User: The target is ladderlectin-like, from Percomorphaceae.

Target sequence: MIGASKAQEIVCPEGWTRFQGRCYYYNTEALTWPEADANCAGLEASLVSIHSPQEYTFLFQQVPVNGISATWLGGFYLEGEWMWLDGSWFYQGFFAEPSPYNTNPCLSVFSSDGWINYNCNQYFPSFCVKAALSHTGQTE

Starting minibinder: MKTLKELLKEYKDVLSPRQHFLIYLVAQGKIPKSVRDFLKEQAEIIKKKNKEVLKEILEYVKYVAEKTGNERIKEAYEAIKEVYERKNQ

Predicted structure:
Amino acid sequence: MIGASKAQEIVCPEGWTRFQGRCYYYNTEALTWPEADANCAGLEASLVSIHSPQEYTFLFQQVPVNGISATWLGGFYLEGEWMWLDGSWFYQGFFAEPSPYNTNPCLSVFSSDGWINYNCNQYFPSFCVKAALSHTGQTE
Amino acid sequence: MKTLKELLKEYKDVLSPRQHFLIYLVAQGKIPKSVRDFLKEQAEIIKKKNKEVLKEILEYVKYVAEKTGNERIKEAYEAIKEVYERKNQ
């Protein structure tokens, strides 16, 4: 066999939404930040690290507009700096109204307000992300 | 006894960003019981890379648990200790 296992178009699992080669999942179960991290890892995914304004806009559109809950992201404050779980540099320019970082080192998004940081023991929905298979009309 | 900041800085090439933050949350008493298995999985990854680093983490967490009397920190300590002392992976 020539090793073309299953060439398949990028398809996200049921309940996941595709954007730019990745699959995103909005978990409506309210969890603390470390529970959300563990939950995403159990789905072979990670809490979202945002790399572009387009990704931010896309994710914001997935948040219910009820306005009463933040949504956990994969950002955290440690040793004087904000960081993403994927190790990428964190740009702080999107904070709406930041709270003290040392007591609120976990990152979320709330409606259209940009980044909002909270105590990690708050219970919020979360976003998970994982890579989708990137196959563009070639091997199947 | 090294501070948490010194410990995490010294072992940046062994600890992932997630592991750095999880250790911080352990020391703050913010790791719930529901995360115990995930914490142990992360400890296994650290142990496989460098068992001595896990030992230093364990000793730091023990120190914080004793100084604070915090039950959540003690529970996390016990979870990490189980990984460190286990003969099999």
């Amino acid at each position: 066999m020539i090793g073309a296992s299953k060439a398949q178009e990028i398809v996200c699992p049921e309940g996941w939404t595709r954007f730019q080669g990745r699959c995103y999942y909005y978990n409506t179960e309210a969890l603390t930040w470390p529970e959300a991290d563990a939950n995403c890892a159990g789905l072979e995914a990670s809490l979202v690290s945002i790399h572009s304004p387009q990704e931010y806009t896309f994710l914001f559109q997935q948040v219910p507009v009820n306005g009463i809950s933040a949504t956990w992201l994969g950002g955290f404050y440690l040793e004087g700096e904000w960081m993403w779980l994927d190790g990428s540099w964190f740009y702080q320019g999107f904070f709406a109204e930041p709270s003290p970082y040392n007591t609120n080192p976990c990152l979320s998004v709330f409606s259209s307000d940009g980044w909002i940081n909270y105590n990690c023991n708050q219970y919020f929905p979360s976003f998970c992300v994982k890579a989708a298979l990137s196959h563009t009309g070639q091997t199947e | 006894m090294k501070t948490l900041k010194e410990l995490l800085k010294e072992y940046k090439d062994v600890l992932s960003p997630r592991q750095h933050f999880l250790i911080y949350l352990v020391a703050q008493g913010k790791i719930p019981k529901s995360v115990r298995d995930f914490l142990k999985e992360q400890a296994e990854i650290i142990k496989k890379k460098n068992k001595e680093v896990l030992k230093e983490i364990l000793e730091y967490v023990k120190y914080v648990a004793e100084k604070t009397g915090n039950e959540r920190i003690k529970e996390a300590y016990e979870a990490i200790k189980e990984v460190y002392e286990r003969k099999n992976q």

Reply: All structures and changes in binding described here are predictions, not measurements.

User: The first round changes binder proline 17 to glutamine and phenylalanine 21 to tryptophan. What happens?

Reply: Both sit in helix 2. Pro17 grazes target Phe76, Trp84, Leu85 and Gly87, while Phe21 nestles against target Trp33, Phe76, Pro105, Cys106 and Cys120. Predicted binding is greatly reduced, and the binder has no reliable placement. Tryptophan may overfill that hydrophobic pocket, though either mutation could be responsible.

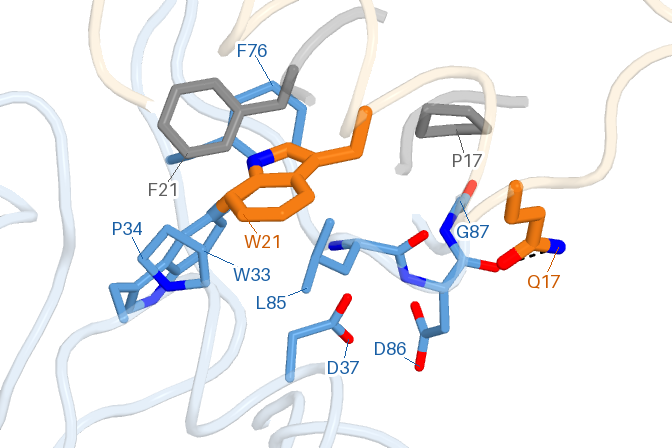
Binder proline 17 to glutamine and phenylalanine 21 to tryptophan near target Trp33, Phe76 and Leu85, with old side chains gray, new ones orange and target residues blue. These views use one predicted model apiece and draw its polar contacts as dashes; only those that persist from model to model count as bonds in the text.

User: What about pairing binder phenylalanine 21 to tryptophan with leucine 4 to tyrosine?

Reply: Phe21 occupies the pocket, whereas Leu4, in helix 1, has no lasting target contact. This pair scores far below the starting design and yields no dependable complex. Suspicion falls on the shared tryptophan, although neither round isolates it.

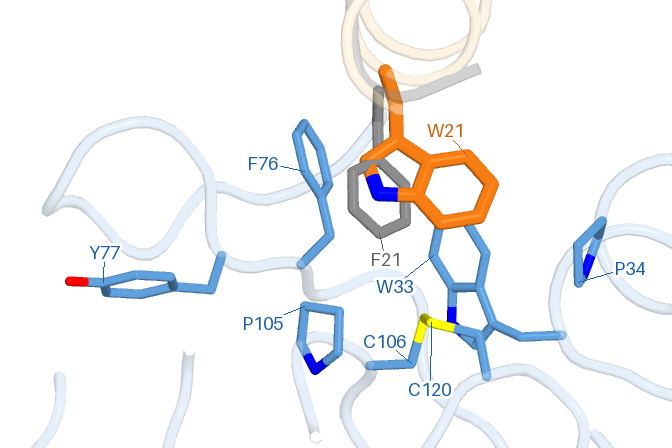
Binder phenylalanine 21 to tryptophan, among target Trp33, Phe76, Pro105 and Cys120.

User: And binder leucine 8 to glutamate?

Reply: Leu8, in helix 1, lightly brushes target Glu79. The variant is a much poorer predicted binder, with no clear docking position. A negative charge beside Glu79 would plausibly be repelled.

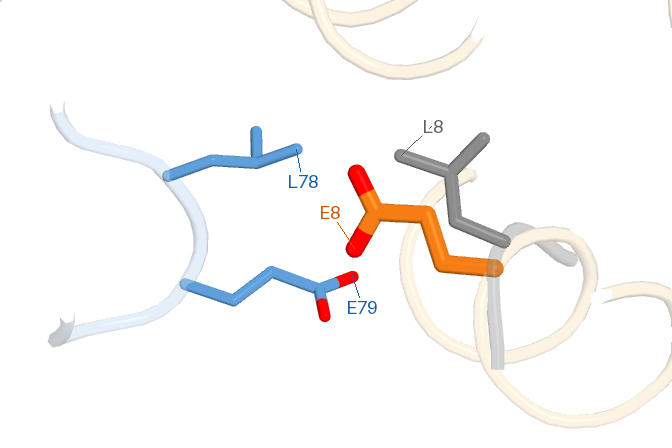
Binder leucine 8 to glutamate, overlaid on the earlier design's pose beside target Leu78 and Glu79.

User: How does binder lysine 30 to arginine fare?

Reply: Lys30 lies in the loop after helix 2 and rests against target Asn121. Predicted binding is sharply reduced. Arg30 only skims target Pro34, Thr103, Pro105, Asn119, Cys120 and Asn121, while binder Ile31 and Ser34 lose their packing against target Pro34 and Glu35, respectively. The charge is the same, so the bulkier end group may be unsettling the loop.

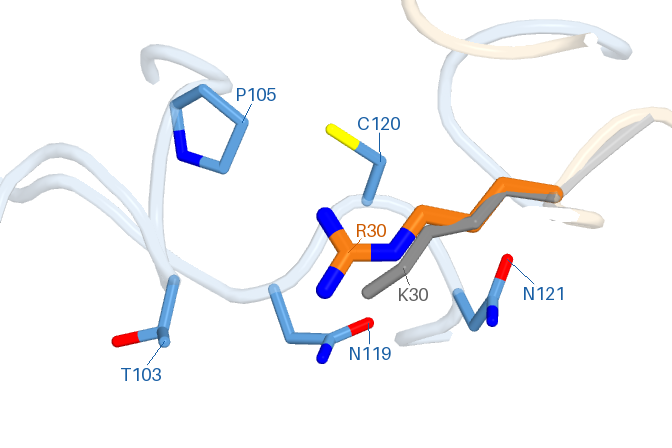
Binder lysine 30 to arginine, near target Thr103, Pro105 and Asn121.

User: What comes of changing binder serine 34 to histidine?

Reply: Ser34, in helix 3, sits against target Glu35 and hydrogen-bonds to it. The mutation scores far below the starting design, leaving the binder's placement uncertain. A ring probably cannot reproduce the small hydroxyl's bond in the same space.

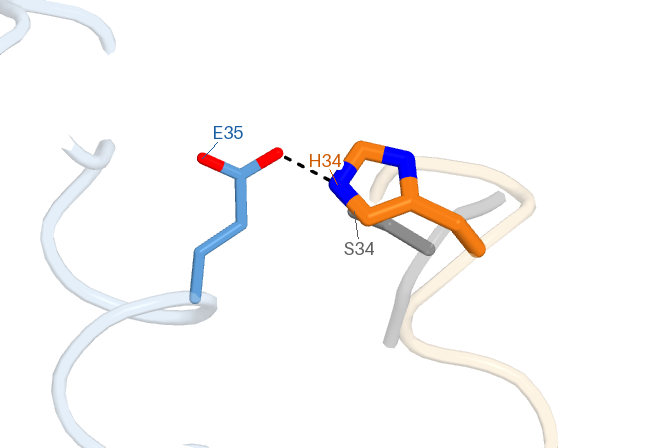
Binder serine 34 to histidine, beside target Glu35.

User: Suppose the binder takes proline 17 to glutamine with arginine 18 to asparagine?

Reply: Pro17 makes only glancing contacts, but its helix 2 neighbor Arg18 lies against target Asp37 and Leu85 and forms a salt bridge with Asp37. Predicted binding is greatly reduced, and no trustworthy arrangement emerges. Short, neutral asparagine cannot keep that bridge, a likely cost, though Gln17 may contribute too.

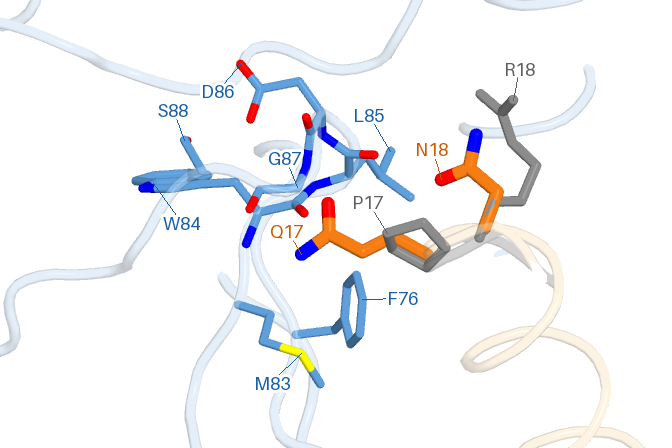
Binder proline 17 to glutamine and arginine 18 to asparagine, overlaid on the earlier design's pose near target Phe76, Trp84 and Leu85.

User: What does binder lysine 30 to glutamate do?

Reply: It reverses the charge of the loop residue that rests on target Asn121. Predicted binding is improved, and this design becomes the current lead. Glu30 lightly touches target Pro34, Cys120 and Asn121, and binder Arg18 gains a hydrogen bond to target Ser46. Since arginine fares badly here, a shorter or negative side chain may let the binder seat better, but Glu30's own contacts do not explain the gain.

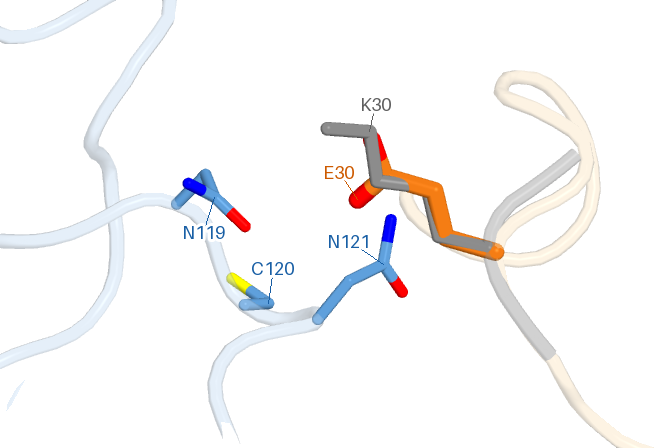
Binder lysine 30 to glutamate, near target Asn119, Cys120 and Asn121.

User: With Glu30 carried forward, what about binder lysine 33 to serine?

Reply: Lys33, in helix 3, makes no consistent contact with the target. Predicted binding is essentially unchanged, so the current lead stays. Serine makes none either, which probably explains the indifference.

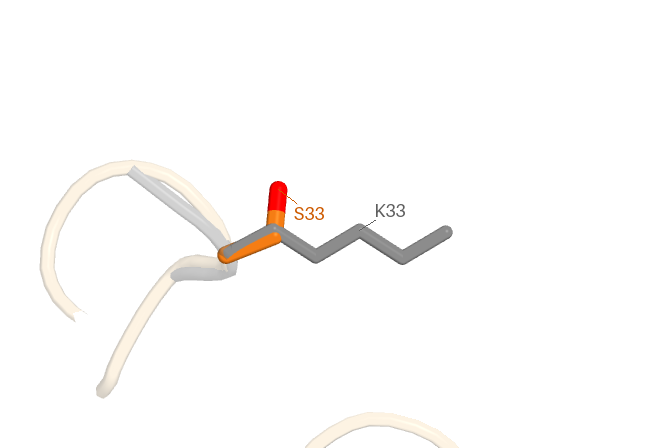
Binder lysine 33 to serine, with no target residue near enough to draw.

User: And binder phenylalanine 21 to leucine?

Reply: Phe21 is the ring held among target Trp33, Phe76, Pro105, Cys106 and Cys120. The leucine variant is a far poorer predicted binder and cannot be placed with confidence. Hydrophobicity alone seems insufficient. Together with the tryptophan rounds, this suggests a pocket suited to a flat ring of phenylalanine's size.

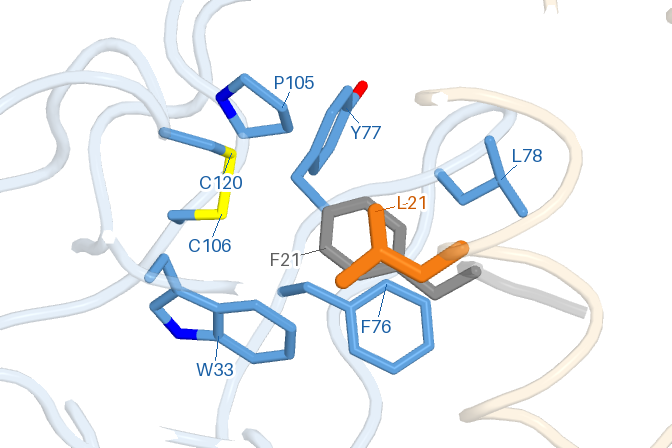
Binder phenylalanine 21 to leucine, among target Trp33, Phe76, Pro105 and Cys106.

User: How about binder leucine 22 to glutamate?

Reply: Leu22, in helix 2, just reaches target Asp37. The variant scores far below the current lead. Glu22 has no stable target contact, binder Arg18 loses its bond to target Ser46, and binder Val35 shifts from target Pro34 to Ala38. Repulsion from Asp37 may push the interface out of register.

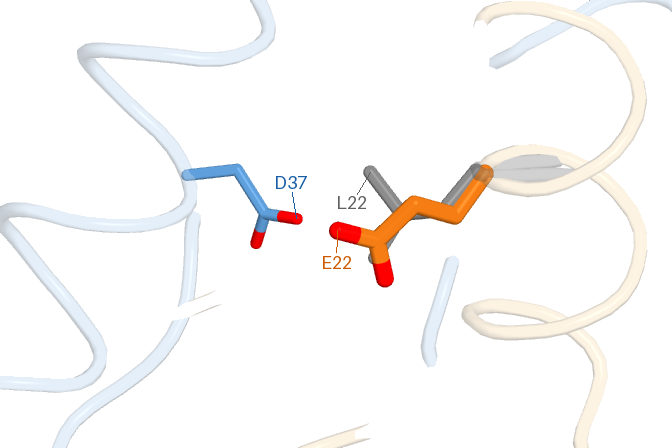
Binder leucine 22 to glutamate, beside target Asp37.

User: What follows from binder valine 35 to alanine?

Reply: Val35, in helix 3, presses against target Pro34 and Glu35. Predicted binding is strongly reduced. Ala35 still meets Pro34 but no longer Glu35, so valine's branches appear to fill space that matters.

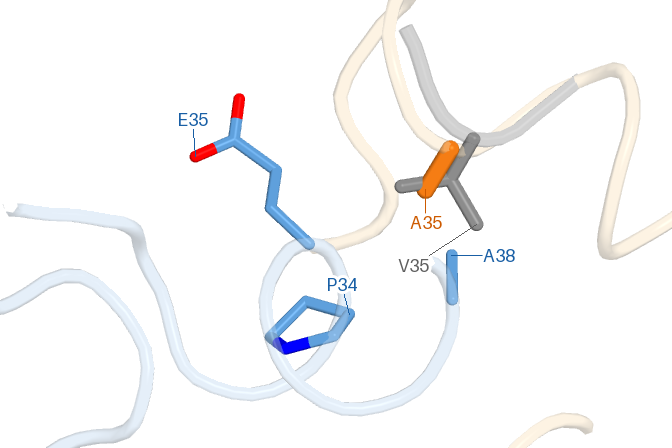
Binder valine 35 to alanine, near target Pro34, Glu35 and Ala38.

User: And binder proline 32 to lysine?

Reply: Pro32, in the loop before helix 3, leans on target Glu35. The result is a poorer predicted binder. Lys32 instead hydrogen-bonds to target Tyr123, which apparently does not repay the loss of proline's packing and rigidity.

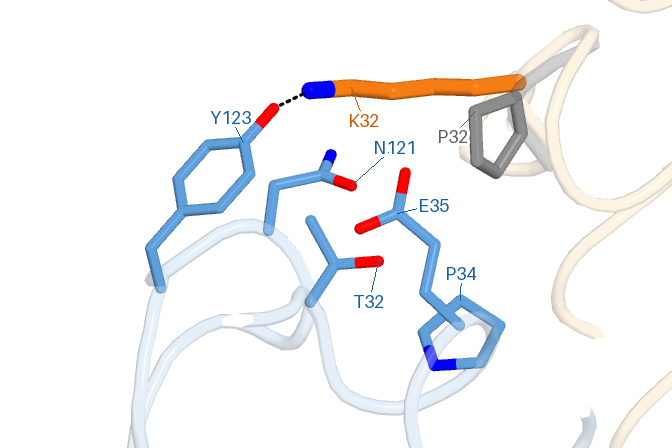
Binder proline 32 to lysine, near target Glu35 and Tyr123.

User: What is the effect of binder lysine 5 to aspartate?

Reply: In the current lead, Lys5 of helix 1 lies against target Glu79. Predicted binding is reduced. Asp5 puts a negative charge close to that glutamate, suggesting the same repulsion suspected at binder position 8.

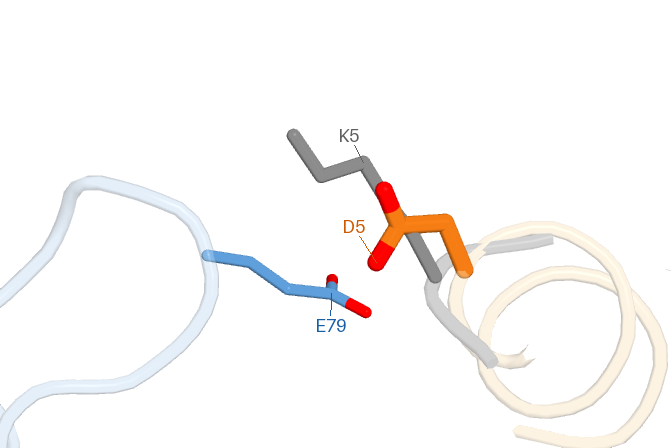
Binder lysine 5 to aspartate, beside target Glu79.

User: How does binder arginine 72 to isoleucine turn out?

Reply: Arg72, in helix 5, grazes target Asn121. The variant scores about level with the current lead and is not kept. Ile72 has no persistent target contact, so the original touch probably contributes little.

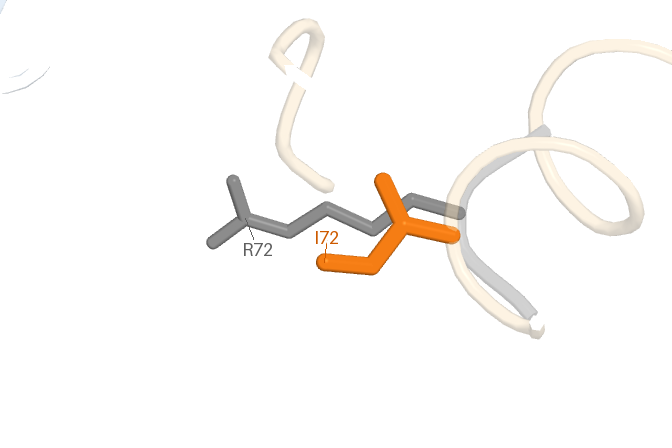
Binder arginine 72 to isoleucine, with no target residue within drawing range.

User: What about binder leucine 25 to alanine together with serine 34 to arginine?

Reply: Leu25, in helix 2, fits against target Trp33, Pro34 and Cys120, and binder Ser34 hydrogen-bonds to target Glu35. Predicted binding is greatly reduced, with no convincing bound structure. Alanine may leave a hydrophobic gap, and arginine, like histidine, may be too large at position 34. This round cannot separate the two effects.

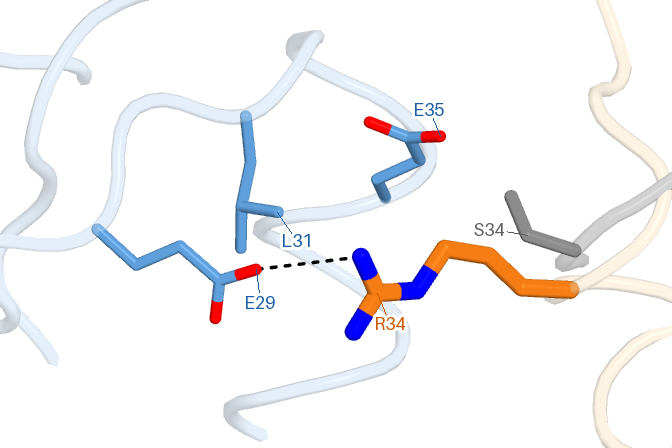
Binder serine 34 to arginine, near target Glu29, Leu31 and Glu35.

User: And binder histidine 20 to lysine together with phenylalanine 38 to histidine?

Reply: His20, in helix 2, rests on target Leu78, while Phe38, in helix 3, covers target Asp37, Ala38 and Ala41. The pair scores above the current lead and replaces it. Lys20 only brushes Leu78. His38 gives up Ala41 but stays against Asp37 and Ala38, adding a hydrogen bond to Asp37. A polar ring plausibly suits that acidic spot, although neither mutation can be credited alone.

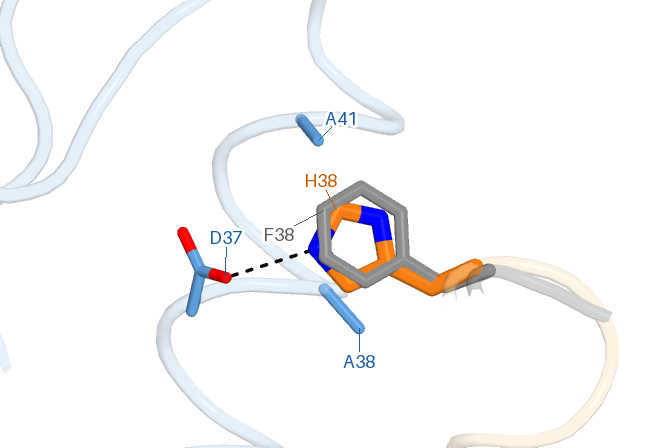
Binder phenylalanine 38 to histidine, near target Asp37, Ala38 and Ala41.

User: On that new lead, what does binder isoleucine 31 to valine do?

Reply: Ile31, in the loop, sits against target Pro34. Predicted binding is about unchanged, and the current lead keeps isoleucine. The shorter Val31 has no regular target contact, which suggests this particular packing is dispensable.

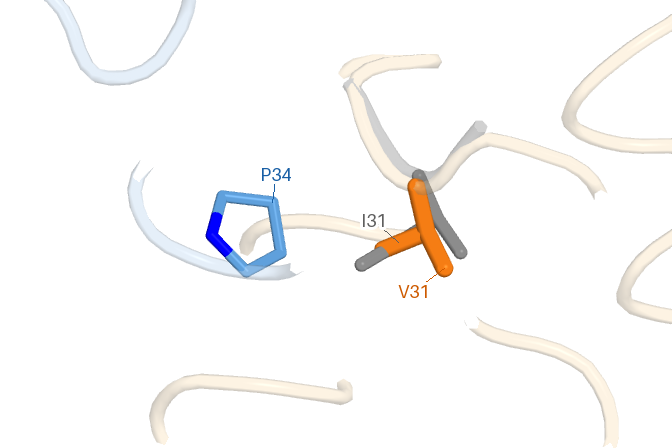
Binder isoleucine 31 to valine, beside target Pro34.

User: Which design is best overall?

Reply: The one carrying histidine 20 to lysine, lysine 30 to glutamate and phenylalanine 38 to histidine. It is a far better predicted binder than the starting design, and its interface is modelled with confidence.

Final sequence: MKTLKELLKEYKDVLSPRQKFLIYLVAQGEIPKSVRDHLKEQAEIIKKKNKEVLKEILEYVKYVAEKTGNERIKEAYEAIKEVYERKNQ

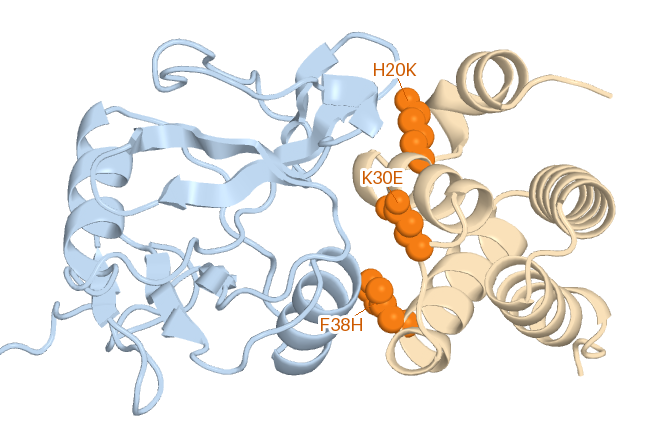
The whole final complex, with the target pale blue, the binder pale orange and side chains that differ from the start as orange spheres.

User: So what does this target want from a binder?

Reply: The predictions favor a hydrophobic center on binder helix 2, with Phe21 in the pocket around target Trp33, Phe76 and Cys120, and Leu25 alongside. Binder Arg18 adds a salt bridge to target Asp37 and a hydrogen bond to Ser46. The case for Phe21 is the most direct, since Arg18 and Leu25 change only in pairs.

Around target Pro34 and Glu35, they favor a close fit from binder Pro32, a small hydrogen-bonding Ser34 and a branched Val35. At binder position 30, glutamate is preferred to lysine and especially to arginine. Binder His38, bonding to target Asp37, is favored in combination with Lys20, while binder positions 31, 33 and 72 tolerate the substitutions tried.

The predictions argue against negative charges at binder positions 5 and 8, near target Glu79, and at binder position 22, near target Asp37. They also discourage resizing the binder's Phe21, enlarging its Ser34 or trimming its Val35.